User: A phenylalanine beside a pair of acidic loop residues marks a site on the DUF192 domain-containing protein from a Syntrophomonadaceae bacterium.

The target is: MKSRHYAAISSKNINIGDRIATAGKFWDRFRGLLGRPGLEEGEGLLISPCWSIHCFGMKFAIDAIFLDEDFRVVSIHPDMKPGAMASNRKARCVLELKAGEAARHNIQVGEPLIIEPSTR

The starting nanobody is: EVQLVESGGGLVQPGGSLRLSCTTSTSIFNFIGTGWYRQAPGKQRELVASIYRGGITVYADSMKGRFTISRDNARNTVFLEMNNLTTEDTAVYYCNALAITGDGDLKQYWGQGTQVTVSS

How do they meet?

Advisor: All structures and outcomes here come from computation, not experiment. Numbering runs sequentially along each chain, without an antibody scheme. That phenylalanine, target F71, lies against binder I32 and Y52. The binder's CDR2 faces the acidic pair, target E69 and D70, while its CDR3 reaches strand residues including target A7, T22 and P117.

User: If we introduce G102D, should we expect the binder to improve?

Advisor: Yes, improvement is expected, and this mutant becomes the working design. The CDR3 glycine only grazes target G24 and K25. Aspartate rests against target K25 and F26, with hydrogen bonds between the backbones. That apparently outweighs losing binder Y52's contact with target I115 and the backbone bonds from binder G55 and I56 to target D70.

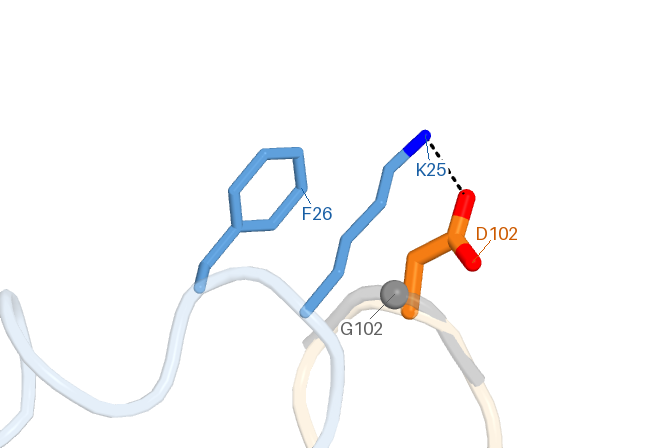
G102D beside target K25 and F26, with the old residue gray, the new one orange and the target's residues blue. These views use one predicted model apiece and draw its polar contacts as dashes; the text counts only contacts that most of the models share.

User: Will the target be bound less tightly after G54K/D102L?

Advisor: Yes, less tightly, by prediction. In CDR2, lysine adds contact with target E69 and a backbone hydrogen bond to D70. Leucine still touches target K25 but loses F26 and the backbone pairing. This mutant alone cannot separate the two swaps.

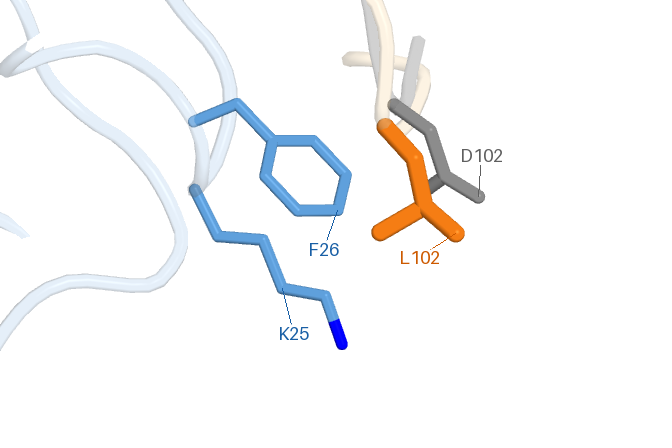
D102L with target K25 and F26.

User: Is D102L alone harmful or helpful to the complex?

Advisor: It is predicted to be harmful, so D102 stays. Leucine only brushes target G24 and K25, without aspartate's backbone bonds. This swap could therefore account for the preceding decline too.

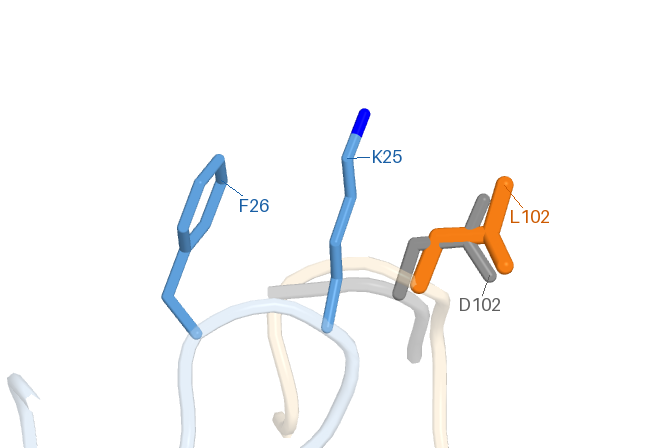
D102L alone, near target K25 and F26.

User: Could you tell me whether I56T is likely to hurt the interaction?

Advisor: No, it should help greatly, and it joins the working design. Isoleucine at this CDR2 position has no stable contact, whereas threonine sits against target D70 and hydrogen-bonds to it through both backbone and side chain. A small hydroxyl group plausibly suits that carboxylate better than hydrocarbon does. In the binder's framework, Y37 also gains target E116, and L47 gains target I114.

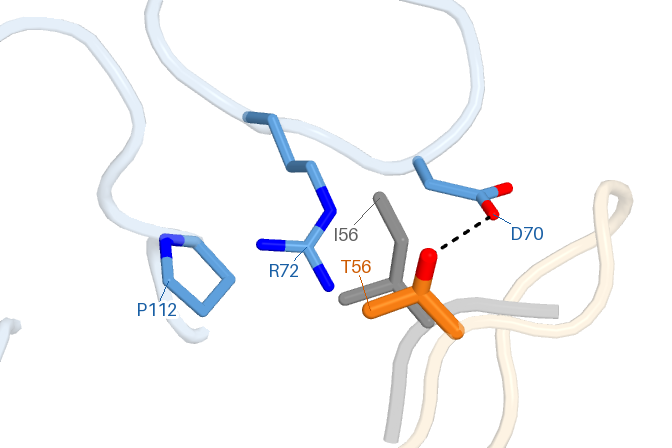
I56T with target D70, R72 and P112, the old binder laid onto the new pose.

User: Comment on whether L106D favours or disfavours binding.

Advisor: It strongly disfavours predicted binding. The CDR3 leucine lies against target A7. Aspartate instead forms a salt bridge with target R4 and hydrogen bonds to Y6 and T22, while binder L98 loses target E116 and P117. The new polar bonds apparently cannot repay the lost packing.

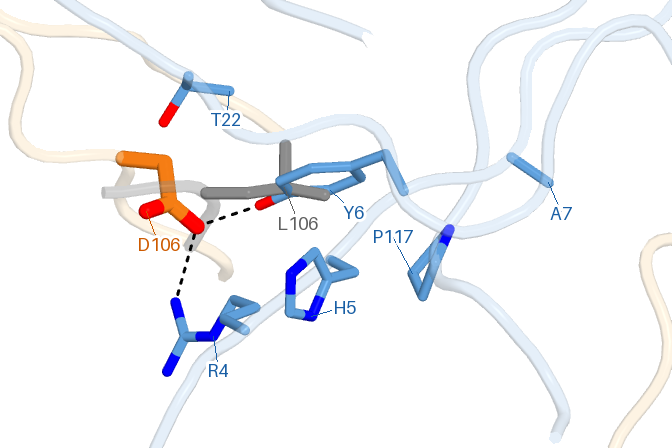
L106D among target R4, Y6, A7 and T22.

User: Should we expect an improvement from V58M?

Advisor: No, expect a steep decline. The CDR2 valine touches target P112 and I114, but methionine keeps only I114. Binder L47 also loses target I114, and binder D61 its packing against target N13. The longer chain may fit poorly here and unsettle its neighbours.

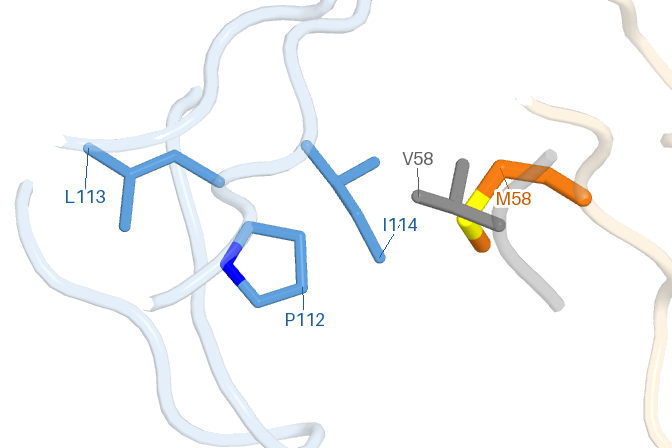
V58M beside target P112, L113 and I114.

User: Will Y59G/L106V loosen the hold on the target?

Advisor: Yes, a looser hold is predicted. Binder position 59 hardly reaches target I114 either way. Valine at 106 trades target A7 for T22, and binder L98, I100 and D102 each lose some packing. Shortening the leucine may disturb CDR3, though removing the tyrosine could also contribute.

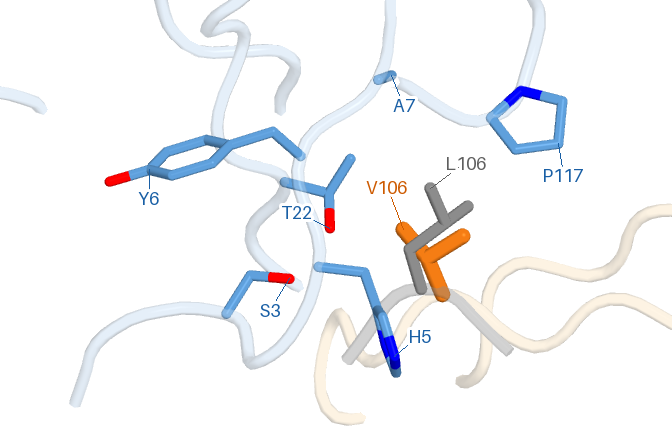
L106V near target A7, T22 and P117.

User: Does R53Y harm or help the complex?

Advisor: Neither; it is predicted to be roughly neutral and is not kept. The CDR2 arginine only skims target E69 and D70. Tyrosine settles against E69 with no evident benefit.

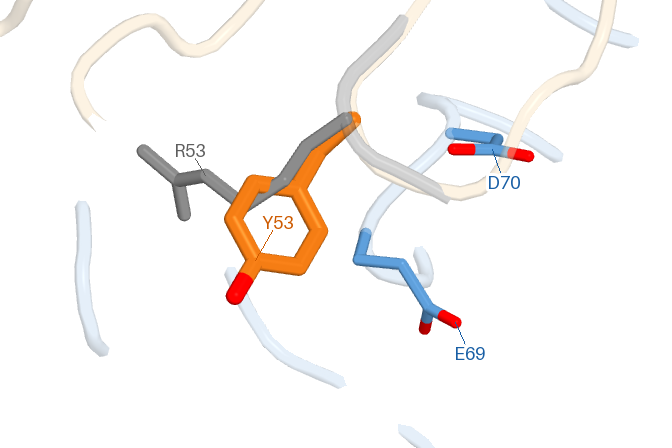
R53Y beside target E69 and D70.

User: Is D103E likely to hurt the interaction?

Advisor: No, the modelled interaction stays about the same, and D103 remains. Either acid scarcely reaches target G24, so the extra length probably has little to act on.

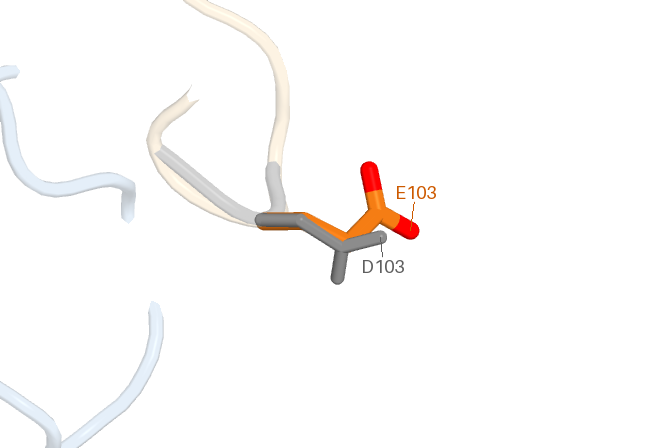
D103E, with no target residue close enough to draw.

User: If we introduce I32M/Q108M, should the binder improve?

Advisor: No, expect a decline. The methionines preserve the old contacts, position 32 with target F71 and 108 with target P117. Elsewhere, binder Y37, L47 and V58 lose packing against target E116, I114 and P112 respectively. The local contacts do not explain why, or which swap is responsible.

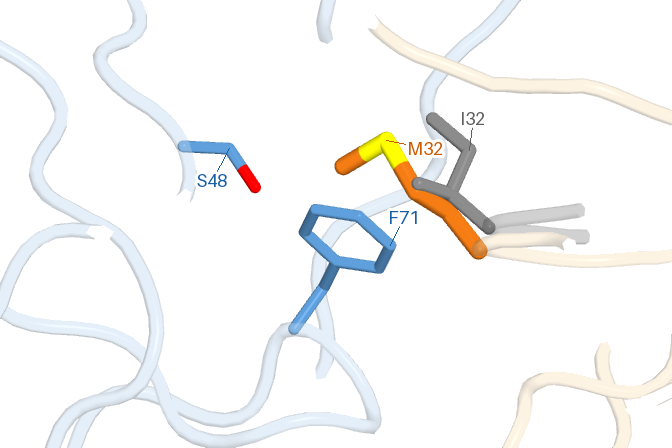
I32M near target S48 and F71.

User: Will the target be held less tightly after L98V/G104H?

Advisor: Yes, weaker binding is predicted. Leucine spans target E116 and P117, while the shorter valine reaches only P117. Histidine keeps glycine's backbone bond to target T22 and adds contacts with A23, G24 and the S48 backbone. However, binder I100 loses target T22, and binder D102 loses its salt bridge to target K25. Either swap might be shifting CDR3.

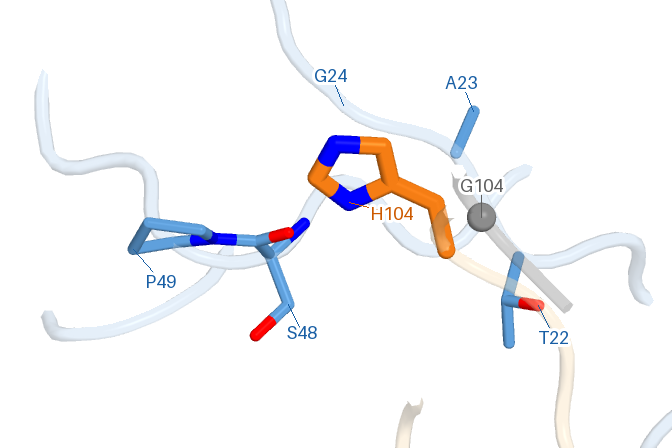
G104H among target T22, A23, G24 and S48.

User: Is Y52K/N96G harmful or helpful?

Advisor: Very harmful, according to the prediction. Binder Y52 lies against target D70 and F71 and hydrogen-bonds to the backbone of L113 and I115. Lysine retains D70 and L113 but loses F71 and I115, and the binder's Y37 and L47 contacts go too. Binder N96 has little contact to lose, so the tyrosine swap is the likelier cause, though it is not isolated.

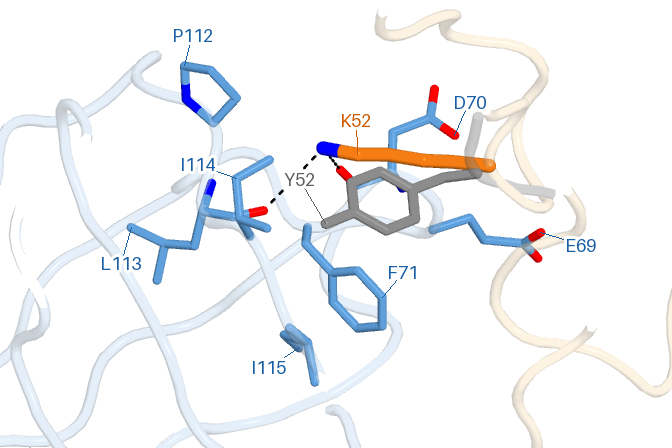
Y52K with target D70, F71, L113 and I115.

User: Could you say whether D102T is likely to hurt?

Advisor: No, the predicted interaction is about the same, and the swap is not adopted. Threonine gives up aspartate's packing and salt bridge with target K25, which suggests that these are dispensable in the current working design.

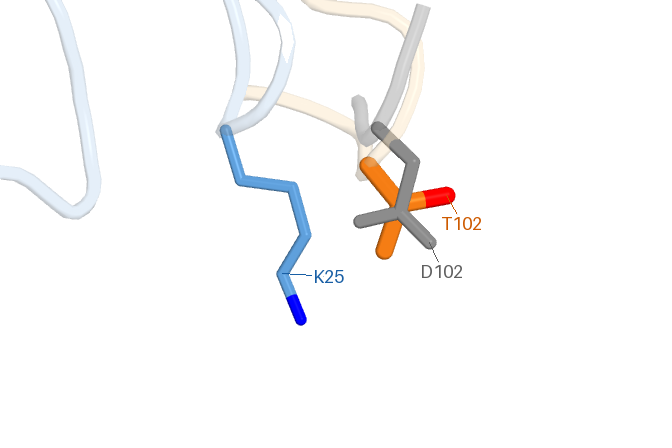
D102T beside target K25.

User: Comment on whether D102Y favours or disfavours binding.

Advisor: It is expected to do neither, so D102 stays. Tyrosine replaces the salt bridge with packing against target K25 and F26. The position accepts quite different residues, and contacts alone do not explain why leucine fares worse in the earlier design.

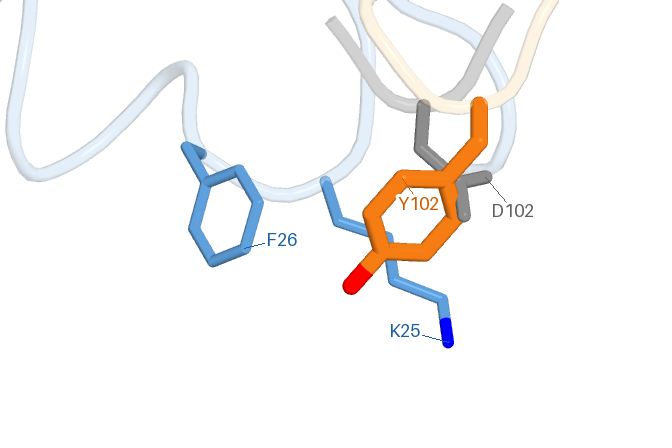
D102Y beside target K25 and F26.

User: Should we expect G54D/G104Y to improve the binder?

Advisor: No, expect a large decline. The glycines make backbone hydrogen bonds to target D70 and T22 respectively, but the mutant cannot be placed reliably, so its contacts are unknown. Aspartate might be repelled by the target's acidic loop, or tyrosine might crowd CDR3.

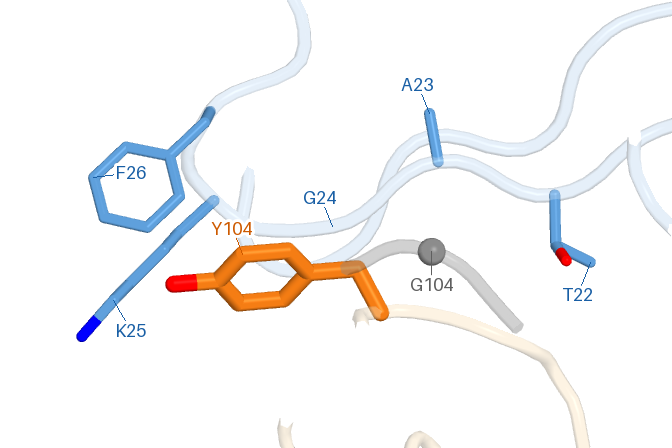
G104Y near target T22, A23 and G24, the mutant laid onto the earlier design's pose.

User: Will binding be weaker after Y52F/R53G?

Advisor: Yes, it is predicted to be much weaker. Phenylalanine touches target D70 and I114 but loses F71 and, lacking a hydroxyl, the bonds to the L113 and I115 backbone. Binder Y37 and L47 lose their contacts again. Position 53 remains marginal, which points toward the missing hydroxyl, although glycine could also loosen CDR2.

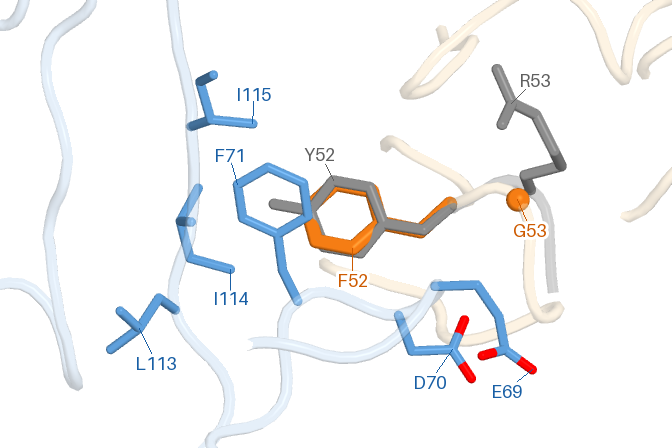
Y52F/R53G with target E69, D70, F71 and L113 to I115.

User: Is L106N harmful or helpful to the complex?

Advisor: It is computed to be very harmful. Asparagine leaves target A7 for H5 and T22 and bonds to the Y6 backbone, while binder L47, V58 and D61 lose packing. Together with L106D, this suggests that polar contacts are a poor substitute for leucine's nonpolar fit.

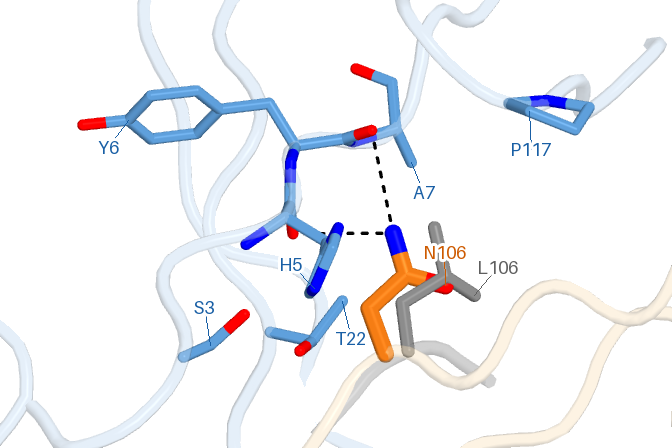
L106N among target H5, Y6, A7 and T22.

User: Is G33S/G54R likely to hurt the interaction?

Advisor: No, it should help, and both swaps enter the working design. Position 33 in CDR1 has no stable target contact before or after. Arginine keeps glycine's backbone bond to target D70, lies against E69 and D70, and forms a salt bridge with E69. Neighbouring binder R53 now engages both acids too. Matching charges is a plausible explanation, but serine may contribute indirectly.

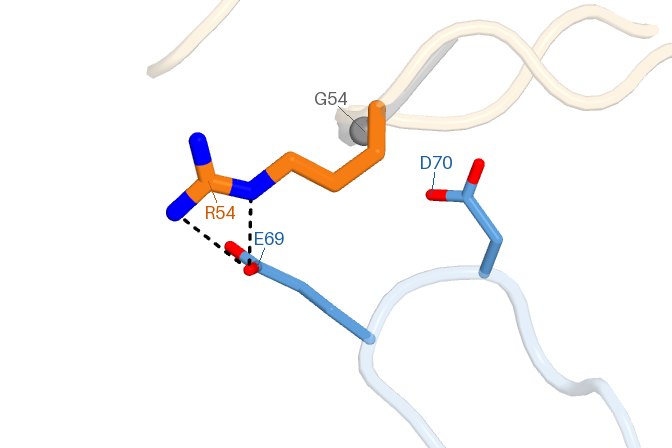
G54R beside target E69 and D70.

User: Comment on whether Y52S/D102L favours or disfavours binding.

Advisor: It strongly disfavours predicted binding, and no reliable pose emerges. Serine is probably too small to replace tyrosine across target D70, F71, L113 and I115, and leucine cannot keep the salt bridge to target K25. Their separate effects are unresolved.

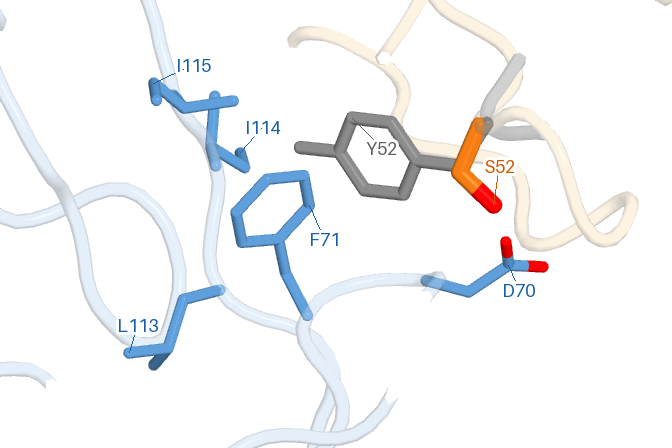
Y52S near target D70, F71, L113 and I115, the mutant laid onto the earlier design's pose.

User: Which design comes out best overall?

Advisor: The one carrying G33S/G54R/I56T/G102D, which is predicted to be far better than the start and has a confidently modelled interface.

Its sequence is: EVQLVESGGGLVQPGGSLRLSCTTSTSIFNFISTGWYRQAPGKQRELVASIYRRGTTVYADSMKGRFTISRDNARNTVFLEMNNLTTEDTAVYYCNALAITDDGDLKQYWGQGTQVTVSS

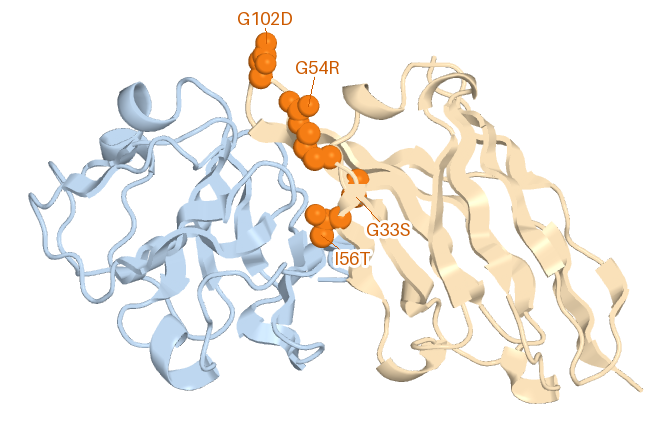
The whole final complex, with the target pale blue, the binder pale orange and the side chains of G33S/G54R/I56T/G102D as orange spheres.

User: What does this target want from a binder?

Advisor: The predictions favour a CDR2 that complements the target's acidic loop and the residues nearby. That means tyrosine at 52, with its ring against target F71 and its hydroxyl available to the target backbone, and threonine at 56 to bond with target D70. Arginines at 53 and 54 suit target E69, although the gain from R54 is seen only alongside S33. Compact valine at 58 covers target P112 and I114.

In CDR3, they favour leucine at 106 against target A7 and, less certainly, leucine at 98 and glycine at 104. Aspartate at 102 improves on glycine, but threonine and tyrosine do about as well. Binder I32 on target F71 and framework Y37 on target E116 round out the interface.

The predictions argue against aspartate or asparagine at 106, methionine at 58 and leucine at 102. On the evidence of paired swaps, they also discourage replacing Y52, putting an acid at 54 or adding bulk at 104. A new local contact is often a poor trade when packing elsewhere is lost with it.